Biochemist: The target is a Pseudomonas oxidoreductase of the short chain dehydrogenase/reductase family.

Target sequence: MGTCGPFLAQDWSAEQDLIDLNILALTRLCHTVGNLMAIQGGGQILNIASVAAFQPGPWMSTYYASKAYVLHFSEGLREEVKKAGVKVSVLCPGPTKSAFFRTAQLQVNVDNLMSAEEVALYTVRALEKNRAVIVPGFSNRLWTLSPRLVSRWLARQISGYINKKYCPR

Starting minibinder: HGVAFLFADADGRPPRPIAAAFDLSTPEAREGMRRFALEAARLLSGSERPALVEADVDEVERAARRVSNATELIDYLRS

Computed backbone of the complex, before any changes:
Amino acid sequence: MGTCGPFLAQDWSAEQDLIDLNILALTRLCHTVGNLMAIQGGGQILNIASVAAFQPGPWMSTYYASKAYVLHFSEGLREEVKKAGVKVSVLCPGPTKSAFFRTAQLQVNVDNLMSAEEVALYTVRALEKNRAVIVPGFSNRLWTLSPRLVSRWLARQISGYINKKYCPR
Amino acid sequence: HGVAFLFADADGRPPRPIAAAFDLSTPEAREGMRRFALEAARLLSGSERPALVEADVDEVERAARRVSNATELIDYLRS
Repeated sequence: MGTCGPFLAQDWSAEQDLIDLNILALTRLCHTVGNLMAIQGGGQILNIASVAAFQPGPWMSTYYASKAYVLHFSEGLREEVKKAGVKVSVLCPGPTKSAFFRTAQLQVNVDNLMSAEEVALYTVRALEKNRAVIVPGFSNRLWTLSPRLVSRWLARQISGYINKKYCPR
Repeated sequence: HGVAFLFADADGRPPRPIAAAFDLSTPEAREGMRRFALEAARLLSGSERPALVEADVDEVERAARRVSNATELIDYLRS
């Protein structure tokens, strides 16, 4: 379902589906469910982003941008609704053994990846502590910090290199 | 095509929805998200059979017009 390769060569319906799912549907859901939780003074929302949220991703530009939307939107909403008793967290997984958490059609080595159940356990512990941004896996946490330590130019060269090497197209 | 997984604790506590699915257009992606949501619900509730609901965004919005709070939303979608 995801897009990988030159944006200008992508099928538009695939780009539209990414936007409709990761941006529009997520925002609609948060608005609807968030209002109902605020009315009863409680609730907890978990949105699903990605480690891709932390830097631009040449050859997967829409996907990376959509996950950055999820990250920033979730953190902003969290601050707005906390006085209403609503907790908002955002999960930023890296590659996993589960097809759901794998980024769109990337060919990656899965031998050392967390299972869906391992991700769930880590996530629940973080939700119980009301953490805002949840990044399962030590190497993933290190990876999400690295764009803050380099120029934005270098960050997009590195992500572009990785994406171009592993895009199946 | 957005899909929400919603659940409540066995004791009727406010729901803790696991929000918004991505790449759920394939059966594999949907199953992976369902496995994650079920395991998270088990851990949060302490129940082997948590009250988990899978609904798309359109269903959630329609149901929201018929209820007064998030707990009722979960109950409505389960019915």

Structural biologist: All the structures and changes in binding here come from computation, not measurement.

Biochemist: The first round makes P17I, in the binder's second strand. What happens?

Structural biologist: Computed binding goes up. The proline only grazes the target's M37 and Q44, whereas isoleucine packs against M37 and forms a backbone hydrogen bond with Q44, in a target strand. Proline has no backbone NH to donate, so replacing it probably helps the strands pair. The binder's F22 also gains contact with target F100. This design becomes the template.

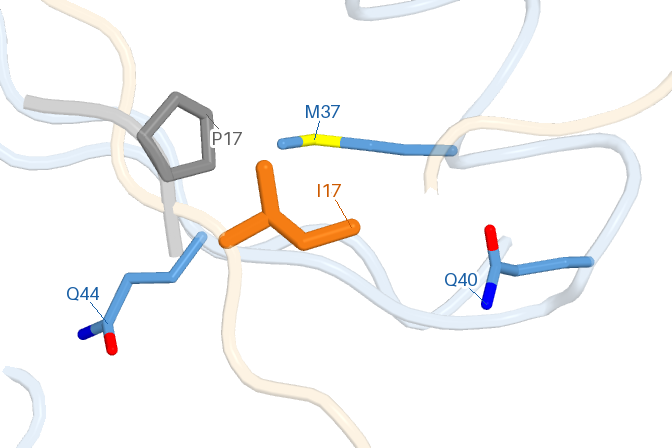
P17I beside target M37, Q40 and Q44, with the old binder laid onto the new pose, the old side chain gray, the new one orange and target residues blue. In every panel, a dashed line is a polar contact in that particular model; the text counts only contacts that most of the models share.

Biochemist: What about R16V, next door on that strand?

Structural biologist: It is predicted to be neutral. The arginine's salt bridge to target E128 disappears and valine merely brushes Q44, while the binder's A19 gains a backbone hydrogen bond to target I48. Either the salt bridge matters little or the extra pairing offsets its loss. The template stays.

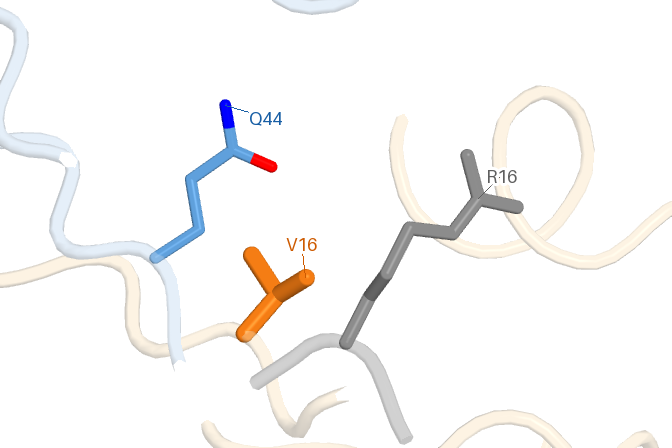
R16V near target Q44, with the old binder laid onto the new pose.

Biochemist: And A40H in the binder's first helix, with E61L in its second?

Structural biologist: Computed binding drops sharply, so neither is kept. Leucine packs on the target's R28 and T32 but cannot make the glutamate's salt bridge to R28. Histidine finds no steady partner where alanine lay lightly against target A120 and V124. The pose shifts, and the binder's R35 loses its salt bridge to target E117. Either replacement could be responsible.

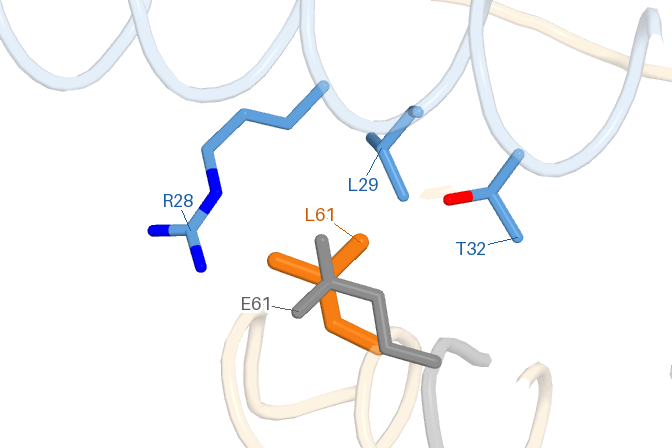
E61L with target R28, L29 and T32.

Biochemist: How does A29G fare, in the first helix?

Structural biologist: The prediction is neutral, leaving the template as it is. Alanine and glycine both just skim the target's A99 and F100, so the methyl group seems to contribute little.

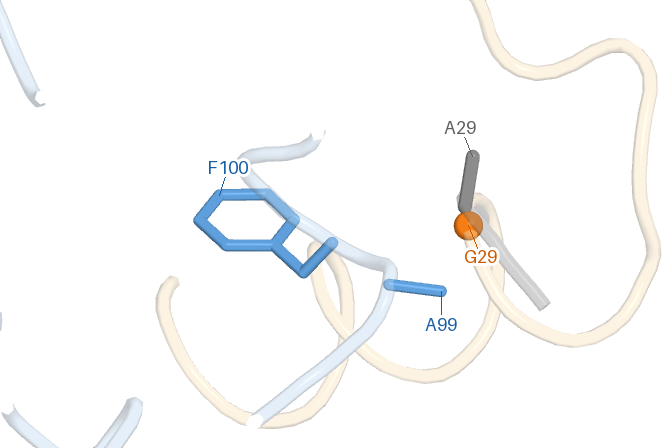
A29G beside target A99 and F100.

Biochemist: Further along that helix, what do G32N and E39A do together?

Structural biologist: Computed binding holds about level. Asparagine adds a hydrogen bond to target S98, which glycine hardly reached. At binder position 39, alanine still meets target E117 but gives up the packing on A120. A gain and a loss may cancel, or both may be minor. Neither goes forward.

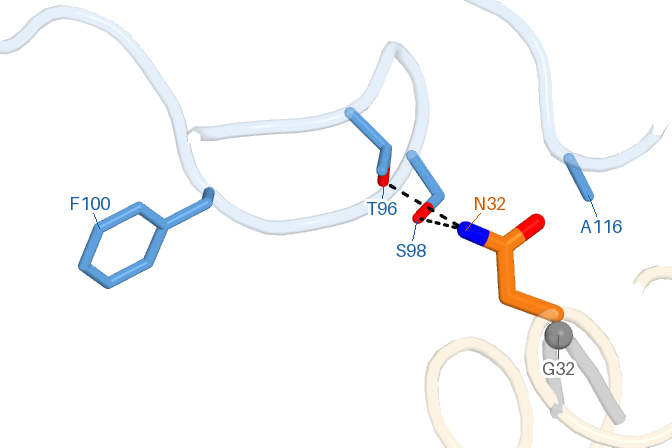
G32N among target T96, S98, F100 and A116.

Biochemist: What follows from F22L, in the binder loop after the second strand?

Structural biologist: It is predicted to be neutral and is set aside. Phenylalanine rests on the target's I48 and F100, while leucine makes only glancing contact with those residues, L21 and K67. Apparently the ring is dispensable.

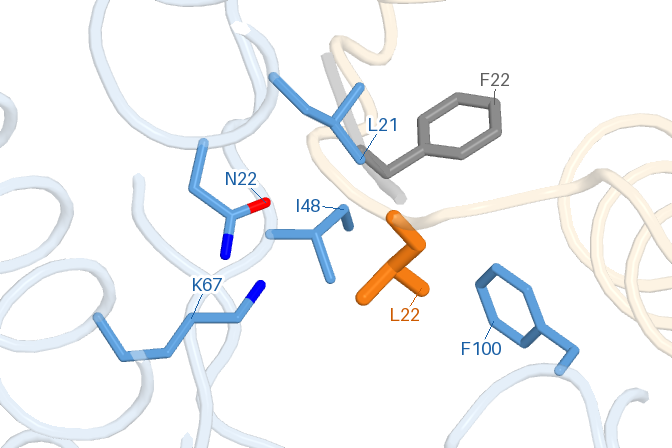
F22L with target L21, N22, I48, K67 and F100.

Biochemist: The next round makes A70E, in the binder's third helix.

Structural biologist: Computed binding goes down, and the template keeps alanine. That small residue nestles against target L36 and M37, its backbone hydrogen bonding to L36 and Q40. Glutamate still reaches M37 and bonds to Q40, but loses L36. Nearby, the binder's V67 also leaves L36, and its T71 loses its hydrogen bonds to Q40. I infer that a long, charged side chain disrupts this close fit.

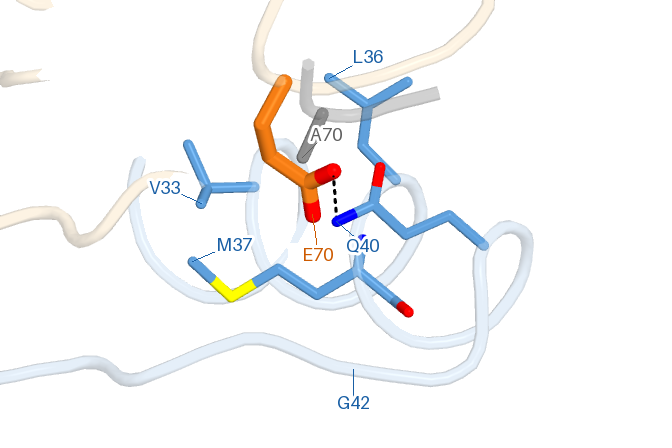
A70E against target V33, L36, M37 and Q40.

Biochemist: Back in the first helix, what does A29V do?

Structural biologist: Computed binding hardly changes. Valine packs on the target's A99 and F100, which alanine only grazes, yet the fuller contact brings no evident benefit. Alanine stays.

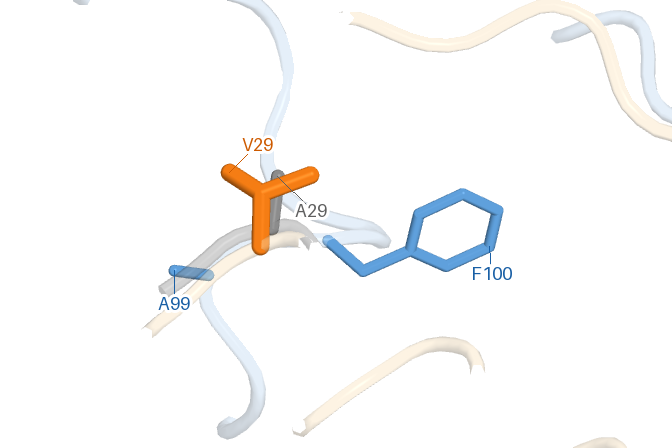
A29V beside target A99 and F100.

Biochemist: And A4L in the binder's first strand, combined with A40Y?

Structural biologist: The pair is predicted to be deleterious and is dropped. Leucine sits on target L29 just as alanine does, and tyrosine extends to target V124 and L127. However, the binder's E39 now lies close to the like charge of target E117, and its E61 loses packing on target R28. The added bulk may nudge the binder out of place, though I cannot say which replacement matters.

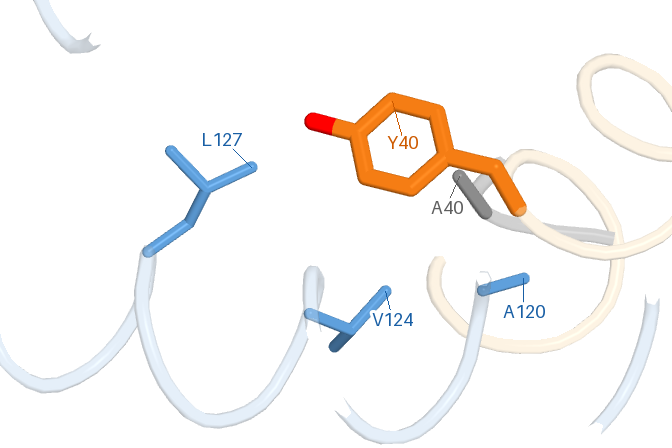
A40Y with target A120, V124 and L127.

Biochemist: What about N69S, in the loop before the binder's third helix?

Structural biologist: That is predicted to be neutral, so the template is unchanged. Both polar side chains lie against target Q40, suggesting that this contact does not need asparagine's amide.

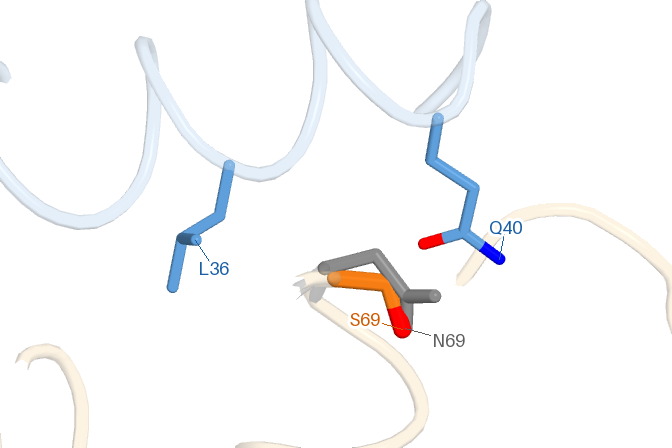
N69S near target L36 and Q40.

Biochemist: How do E39F in the first helix and L73H in the third turn out?

Structural biologist: They are predicted to be strongly deleterious, and both are discarded. In the template, E39 packs on the target's E117 and A120, and L73 on its L36. The variant cannot be placed on the target reliably, so there are no new contacts to explain the result. A bulky ring at 39 or a more polar residue at 73 could each be at fault.

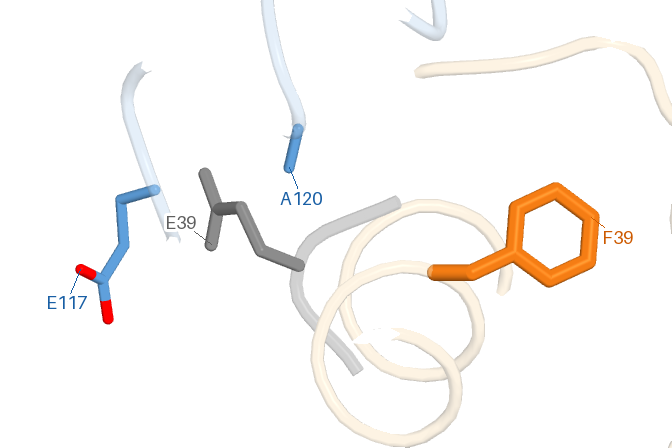
E39F near target E117 and A120, with the variant laid onto the earlier design's pose.

Biochemist: What comes of A29L with F36L, both in the binder's first helix?

Structural biologist: Computed binding falls, and the template stands. The phenylalanine spans a largely hydrophobic patch of target L46, L91, V119, A120 and T123, of which leucine retains only V119 and A120. The new leucine at 29 just brushes target M1, away from A99 and F100, and the binder's F22 loses target I48 and F100. Underfilling the patch is a plausible cause, but F36L is not tested alone.

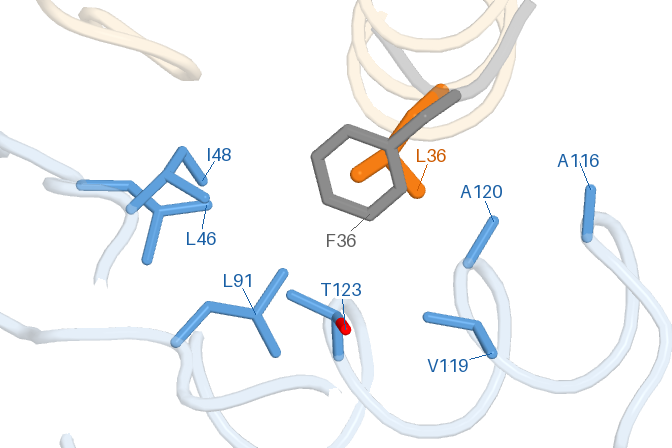
F36L with target L46, L91, V119, A120 and T123.

Biochemist: And G32M by itself, in the same helix?

Structural biologist: It is predicted to be neutral and is not adopted. Glycine has faint contact with the target's S98, F100 and A116, and methionine is similarly loose against T96, K97 and A116. A salt bridge appears between binder E28 and target R102, with no net benefit.

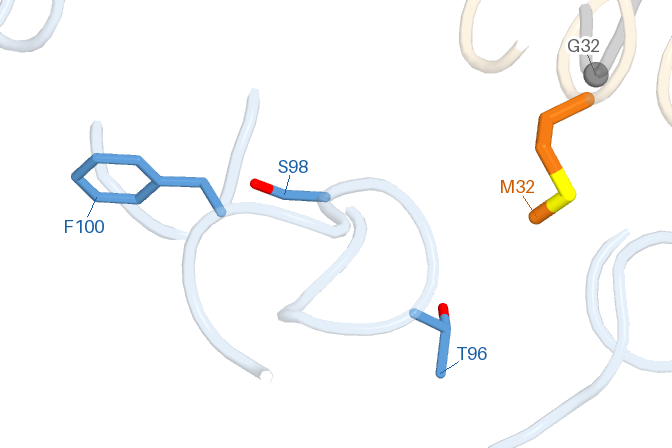
G32M near target T96, S98 and F100.

Biochemist: What does S25L do, in the loop leading into that helix?

Structural biologist: Computed binding stays much the same, as does the template. Serine has no consistent partner, and leucine picks up target M1, while the binder's F22 loses target I48. A hydrophobic contact with the end of the target chain seems to offer little overall.

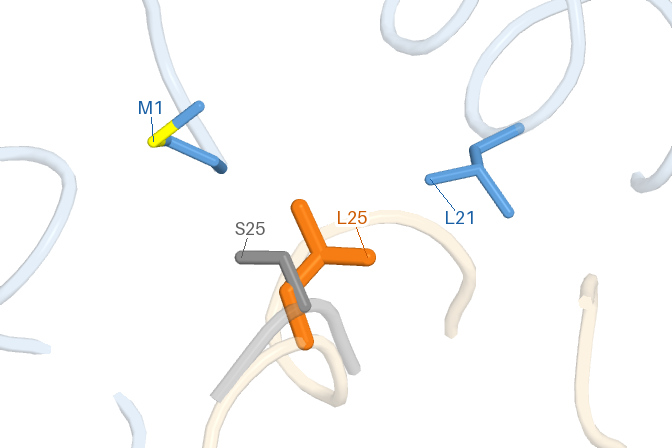
S25L with target M1 and L21.

Biochemist: Now I17M in the second strand, together with F22A in the following loop?

Structural biologist: The combination is predicted to be beneficial and becomes the template. Methionine trades isoleucine's contact with target M37 for a hydrophobic cluster of L29, C30, V33 and I45, keeping the backbone bond to Q44 and adding pairing with L46. Alanine leaves target I48 and F100 to lie against L21 and N22, its backbone bonding to N22. The binder's A19 also pairs with target I48, R16 bonds to Q44, and P15 packs on G43. A flexible side chain at 17 and less bulk at 22 may let the strand settle closer, but their contributions cannot be separated.

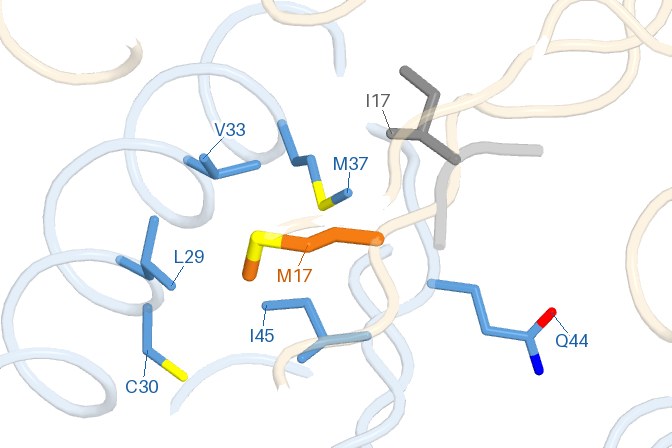
I17M among target L29, C30, V33, M37, Q44 and I45, with the old binder laid onto the new pose.

Biochemist: From that template, what about M17F with A40S?

Structural biologist: Computed binding goes down, so both are left behind. Phenylalanine keeps the backbone bond to target Q44 but loses the hydrophobic cluster and the pairing with L46. Serine, like alanine, only skims target A120 and V124. The contacts point toward a rigid ring fitting poorly at 17, although the serine may contribute.

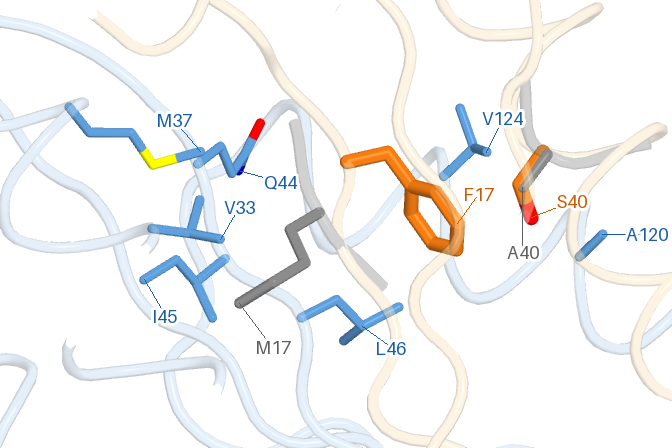
M17F and A40S with target V33, M37, Q44, I45, L46, A120 and V124.

Biochemist: How does A29V behave in this background?

Structural biologist: It is again predicted to be neutral. Here alanine packs on target F100, whereas valine has no lasting contact, and the binder's M33 loses F100 too. That contact appears to count for little, and alanine remains.

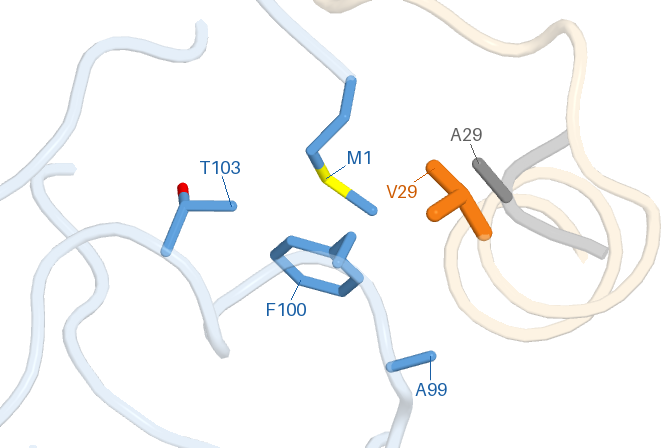
A29V with target M1, A99, F100 and T103.

Biochemist: And V3I in the first strand, with D23T in the loop after the second?

Structural biologist: This pair is predicted to be deleterious and is not retained. Valine and isoleucine both only graze target L29. Threonine, though, loses the aspartate's salt bridge to target K67 and its packing on F100, and merely brushes L21. The binder's I18 and A19 also lose their packing and backbone pairing, respectively, with target I48. The aspartate may help pin that end of the strand, though this round does not isolate it.

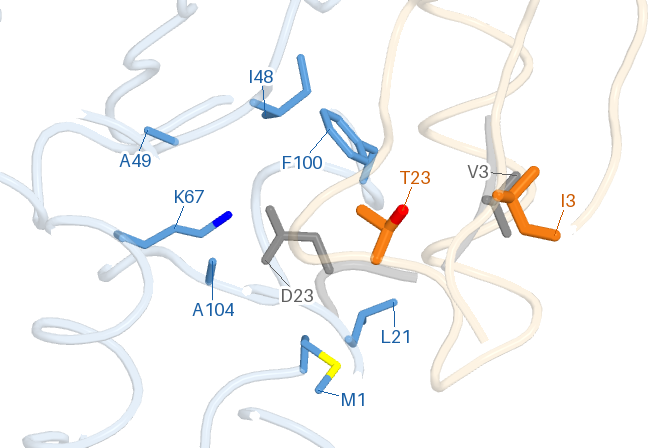
D23T and V3I with target M1, L21, I48, K67 and F100.

Biochemist: Which design is best overall?

Structural biologist: The template carrying P17M, reached by way of isoleucine, and F22A. Its computed binding is far above that of the start, and its interface is predicted with confidence.

Final sequence: HGVAFLFADADGRPPRMIAAAADLSTPEAREGMRRFALEAARLLSGSERPALVEADVDEVERAARRVSNATELIDYLRS

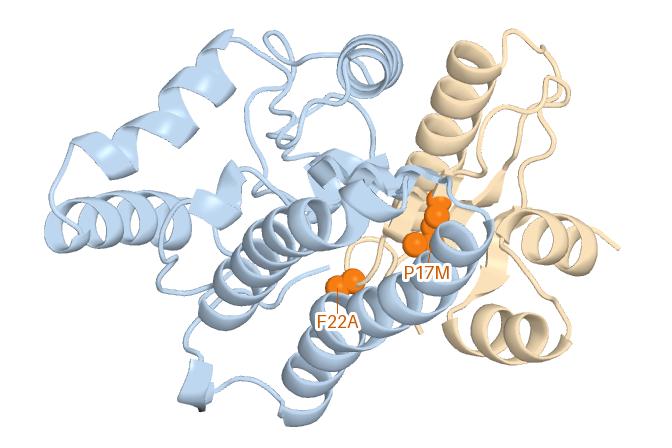
The whole final complex, with the target pale blue, the binder pale orange and the side chains that differ from the start as orange spheres.

Biochemist: What does this target want from a binder?

Structural biologist: The predictions favor a binder strand whose backbone pairs with the target's Q44, L46 and I48. Binder position 17 does best with a flexible hydrophobic residue reaching target L29, C30, V33 and I45, as methionine does alongside a small alanine at 22. Proline at 17 is disfavored, and phenylalanine may be too.

Around that strand, the favored design lays the aromatic F36 on the target's L46, L91, V119, A120 and T123. It keeps A70 small against target L36 and M37, with L73 also on L36 and T71 bonding to Q40. Its acidic D23 meets target K67, D58 and E61 meet R28, and its basic R35 meets E117.

Binder positions 16, 25, 29, 32 and 69 tolerate some change without predicted gain. The clearest thing to avoid is glutamate at 70. Shrinking F36, removing the charge at 23 or 61, placing a ring at 39 or 40, and putting histidine at 73 also look unfavorable, though that evidence comes only from paired replacements.